The target was a MORN repeat protein from Taibaiella, possibly a single domain of it.

Target sequence: MGWNSIKYLLLLATLSGCLVALGQTKKTKPVKKEPEDSLNRTDERKQKQGTWFYRHEALRGEPAYSEFGNYKDDRKTGRWIKLDGENRLVSIENFSRGVLNGESQYYEEGKLTCIGTYRGLNPDNKVDSIWVTDPLSDQEVMVVVPSERGTMKHGLWRYYDARTGQLTREEEYQVDDLIFKKDFQYVTHTDSLRLKQRIDNMPHNRKTKSPERKVKSNIY

Starting nanobody binder, numbered sequentially along the chain: QVQLQESGGGLVQAGGSLRLSCAASRSLFSANFMNWYRQPPGMQRELVATISDGGLTAYADSVKGRFTISRDRARNTVYLQMNSLKPEDTGVYYCNALLISLASGTVDNYWGQGTQVTVSS

All structures and binding outcomes described here were computed, and none was measured.

The first round placed glutamine at Ser104 and tryptophan at Gly105 in the binder's CDR3. Ser104 had no stable contact, and Gly105 only grazed target Leu89, Ile92 and Tyr107. The variant outperformed the starting design in silico and became the template. In a shifted pose, Trp105 lay against target Arg79, Glu103 and Gln105, while Gln104 stayed free. Binder Asn109 gained a hydrogen bond to the target's Asn87 backbone, and binder Leu102 left target Ile81 and Ile92. The broad indole ring plausibly suited those long polar side chains, although neither substitution was tested alone.

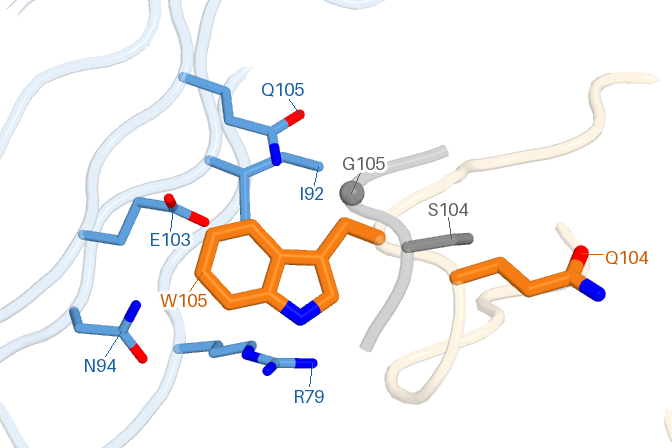
Trp105 and Gln104 with target Arg79, Ile92, Glu103 and Gln105; old side chains are gray, new ones orange and target residues blue. Only one of the repeated predictions is pictured each time, with dashes for its possible hydrogen bonds; only those that persist from model to model count as bonds in the text.

Round two put serine in place of CDR3 Ile100, which rested on target Phe68 and Ile81. This design underperformed the template by a wide margin in silico and could not be placed reliably. A small hydroxyl side chain probably left that hydrophobic patch uncovered.

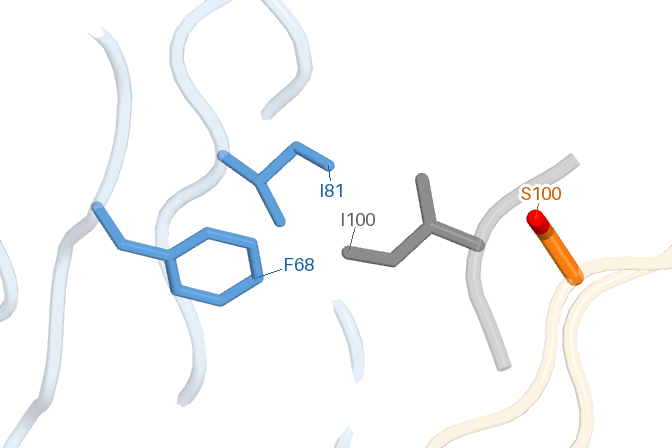
Serine in place of Ile100, with target Phe68 and Ile81.

Round three tested tryptophan in place of CDR3 Leu98, a neighbor of target Leu83 and Asn87. It underperformed badly in silico. Trp98 kept both partners and reached target Phe53 and Phe68, but the pose moved and binder Asn109 lost its hydrogen bond to the target's Glu86 backbone. The ring may have been too bulky.

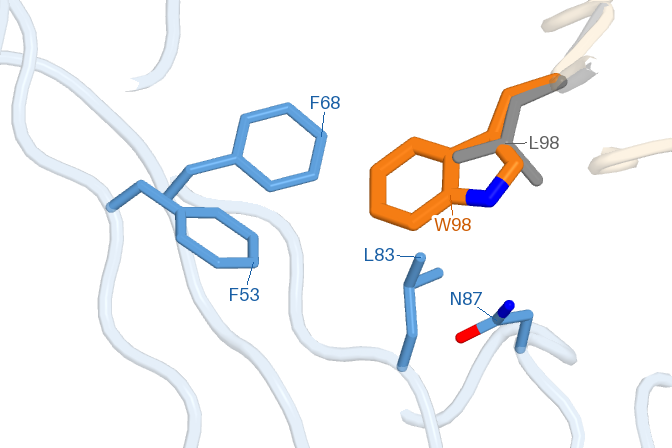
Tryptophan in place of Leu98, with target Phe53, Phe68, Leu83 and Asn87.

In round four, CDR2 received tryptophan in place of Thr50, which touched target Phe53, and phenylalanine in place of Leu56, which lay along target Asp37, Ser38 and Leu39. In silico, the pair greatly underperformed. Trp50 added target Arg55, while Phe56 left its loop for target Ile219 and Tyr220. The displaced binder gained a salt bridge from Arg45 to target Glu86, but its Leu47 lost a backbone hydrogen bond to target Glu57, and its Asp61 approached that same negative charge. Either ring could have forced the move.

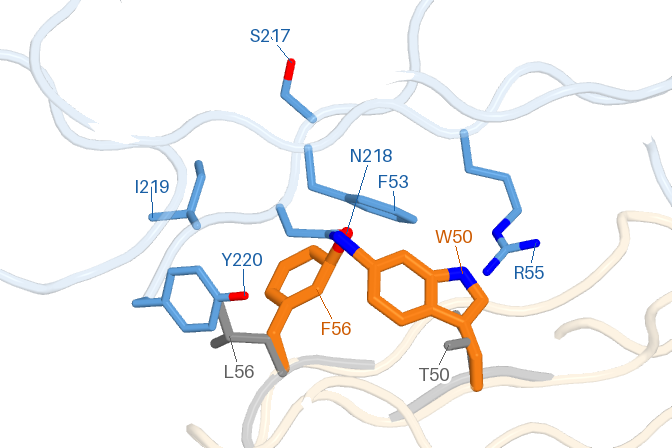
Trp50 and Phe56 with target Phe53, Arg55, Ile219 and Tyr220.

Round five introduced aspartate in place of CDR2 Ala58, which sat against target Leu39. The variant severely underperformed in silico, and its placement was uncertain. In the template's pose, a charge beside that leucine would probably have been costly to bury.

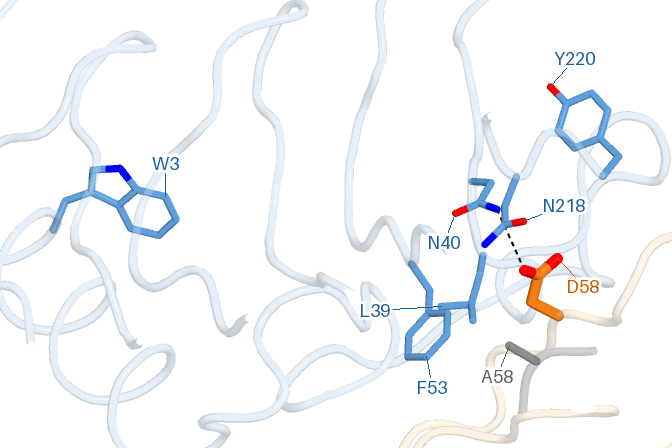
Aspartate in place of Ala58, with target Leu39, Asn40 and Phe53.

Round six used asparagine in place of CDR1 Ser30, which had no lasting target contact. It outperformed the template in silico and was carried forward. The pose shifted, but Asn30 also stayed clear of the target, so contacts did not explain the gain.

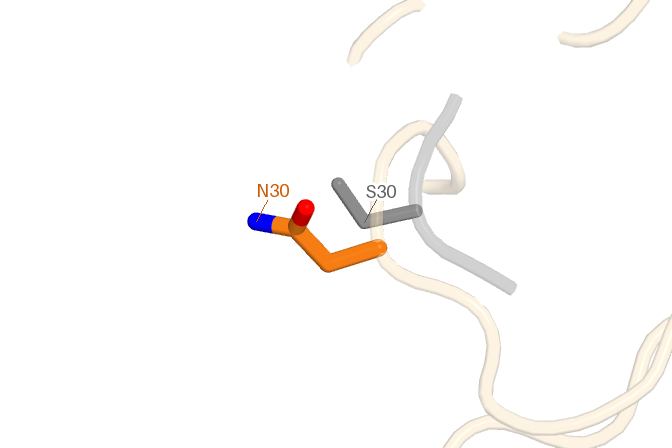
Asparagine in place of Ser30, with no target residue close enough to draw.

Round seven combined aspartate in place of Ala58, still against target Leu39, with glycine in place of Trp105, then touching target Arg79, Ile92, Glu103 and Gln105. The result roughly matched the template in silico, and the template was retained. The binder adopted a different pose, with Asp58 disengaged and Gly105 skimming target Arg79, Ile81 and Ile92. That arrangement may have avoided burying the charge, and it suggested that Trp105 was not needed in every pose.

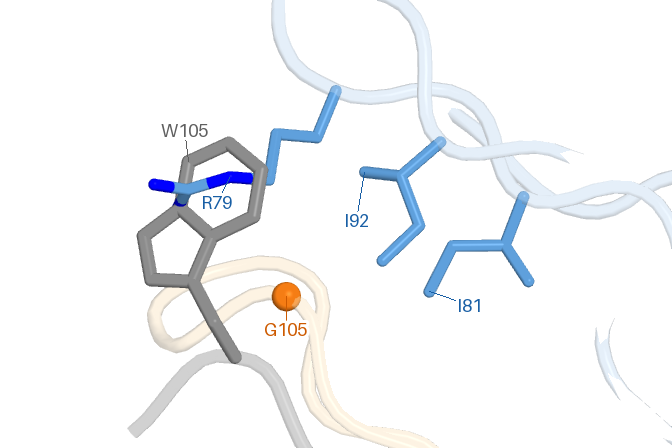
Glycine in place of Trp105, with target Arg79, Ile81 and Ile92.

Round eight placed glutamine at Leu56, which contacted target Asp37 and Leu39, and isoleucine at Ala58, also beside Leu39. The design underperformed heavily in silico. Gln56 touched target Ser38 and Leu39, and Ile58 extended to Phe53. As the pose shifted, binder Phe33 left target Thr51, and framework Leu47 lost both target Phe53 and its hydrogen bond to Glu57. Crowding at 58, added polarity at 56, or both may have been responsible.

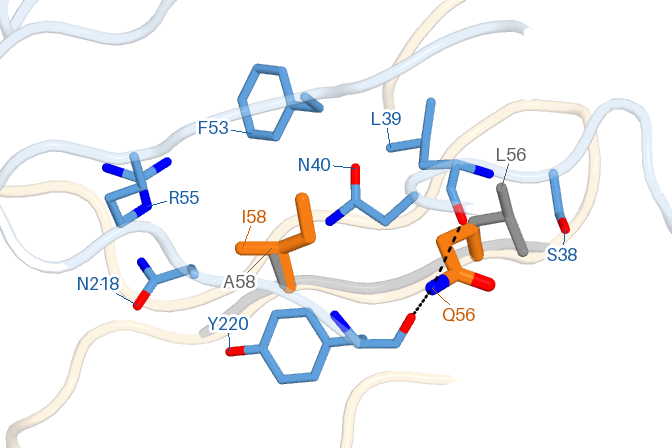
Gln56 and Ile58 with target Ser38, Leu39, Asn40 and Phe53.

In round nine, leucine replaced Ala58, next to target Leu39, and phenylalanine replaced CDR3 Asn96, which hydrogen-bonded to target Asn87. Large underperformance followed in silico. Leu58 touched target Leu39 and Asn40, while Phe96, unable to form the side-chain hydrogen bond, only brushed Asn87. In the altered pose, binder Tyr37 also lost its hydrogen bond to Asn87, and binder Phe33 and Leu47 left target Thr51 and Phe53, respectively. Lost polar pairing and bulk at 58 were both plausible causes.

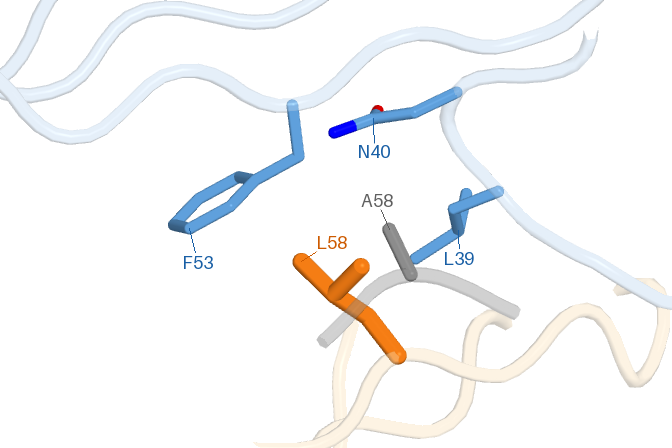
Leucine in place of Ala58, with target Leu39, Asn40 and Phe53.

Round ten tried methionine in place of CDR1 Phe33, which nestled among target Leu39, Thr51, Phe53 and Phe68. It fell far short in silico, underperforming the template and yielding no dependable pose. A flexible chain was probably a poor substitute for a rigid ring against the target's aromatic residues.

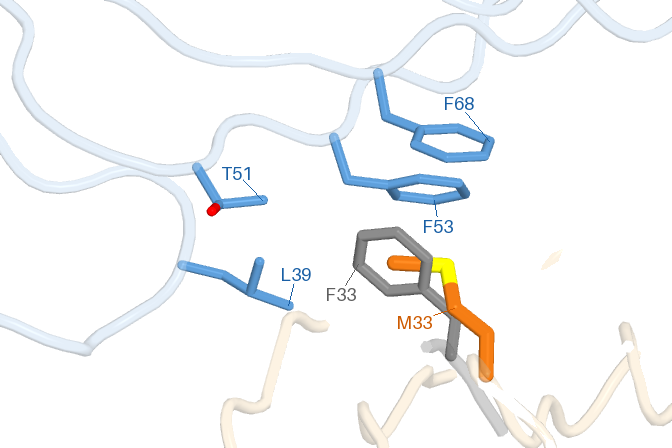
Methionine in place of Phe33, with target Leu39, Thr51, Phe53 and Phe68.

Round eleven put glutamine in place of Trp105, which covered target Arg79, Ile92, Glu103 and Gln105, and isoleucine in place of CDR3 Val107, which met target Ile81 and Leu89. This combination sharply underperformed in silico, with no trustworthy placement. Because glycine at 105 had been tolerated in another pose, losing the ring was not a sufficient explanation; crowding at 107 may have contributed.

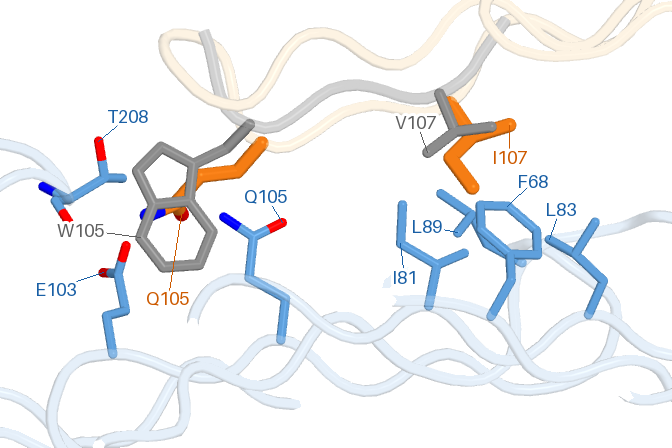
Gln105 and Ile107 with target Ile81, Leu89, Glu103 and Gln105.

Round twelve installed tyrosine in place of CDR2 Ser52, which lightly touched target Leu39. In silico, it underperformed by a large margin. Tyr52 settled against target Leu39 and Thr51, while binder Phe33 lost those same partners and binder Leu98 left target Leu83. The new ring appeared to compete with Phe33 and push the binder aside.

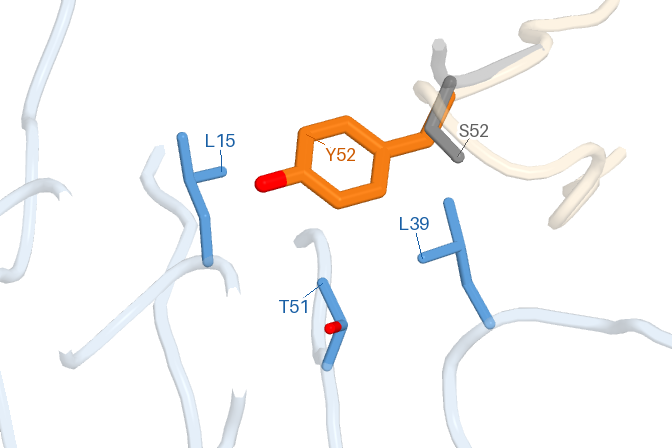
Tyrosine in place of Ser52, with target Leu39 and Thr51.

Round thirteen brought asparagine in place of CDR3 Ser101, which made no persistent target contact. The variant outperformed the template in silico and replaced it. Asn101 was likewise unengaged, but framework Trp111 gained a hydrogen bond to the target's Glu86 backbone, and binder Phe33 left target Leu39 and Thr51. Any benefit was presumably indirect, perhaps through the loop's shape.

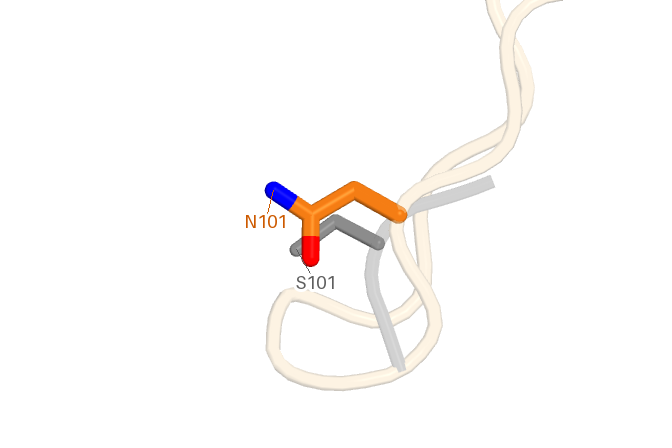
Asparagine in place of Ser101, with no target residue close enough to draw.

Round fourteen tested valine in place of Leu98, which by then touched target Phe53, Phe68, Leu83 and Asn87. It underperformed drastically in silico and gave no credible pose. Valine was probably too short to span the site; together with the tryptophan result, this suggested a narrow size preference.

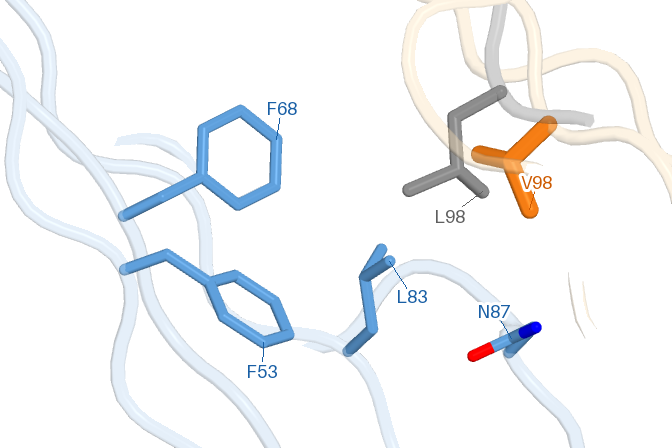
Valine in place of Leu98, with target Phe53, Phe68, Leu83 and Asn87.

The best design came from round thirteen and carried Asn30, Asn101, Gln104 and Trp105. It far outperformed the starting design in silico, and its interface was predicted with confidence.

Final binder sequence: QVQLQESGGGLVQAGGSLRLSCAASRSLFNANFMNWYRQPPGMQRELVATISDGGLTAYADSVKGRFTISRDRARNTVYLQMNSLKPEDTGVYYCNALLINLAQWTVDNYWGQGTQVTVSS

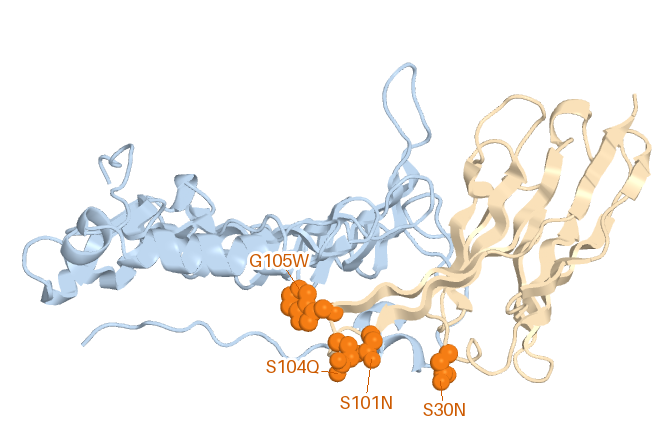
The final complex, with the target pale blue, the binder pale orange and side chains that differ from the start as orange spheres.

Overall, the predictions favored closely fitted hydrophobic side chains over the target's strands: an aromatic ring at binder position 33 against Phe53 and Phe68, leucine at 98 against those rings and Leu83, and isoleucine at 100 against Phe68 and Ile81. Binder Val107 covered target Ile81 and Leu89, and binder Trp105 covered Arg79, Ile92, Glu103 and Gln105, although a different pose managed without that tryptophan.

Around this core, the favored designs kept their hydrogen bonds. Binder Tyr37, Asn96, Asn109 and Trp111 held the target loop at Glu86 and Asn87, the backbone of binder Leu47 bonded to target Glu57, and binder Thr57 paired backbone to backbone with target Asp37 and Leu39. Leucine at 56 and small residues at 50, 52 and 58 suited the CDR2 side, while polar amides were accommodated outside the interface at 30, 101 and 104. The predictions argued against added bulk in CDR2, a charge against target Leu39, resizing Leu98, a small polar residue at 100, and new contacts gained at the expense of established hydrogen bonds.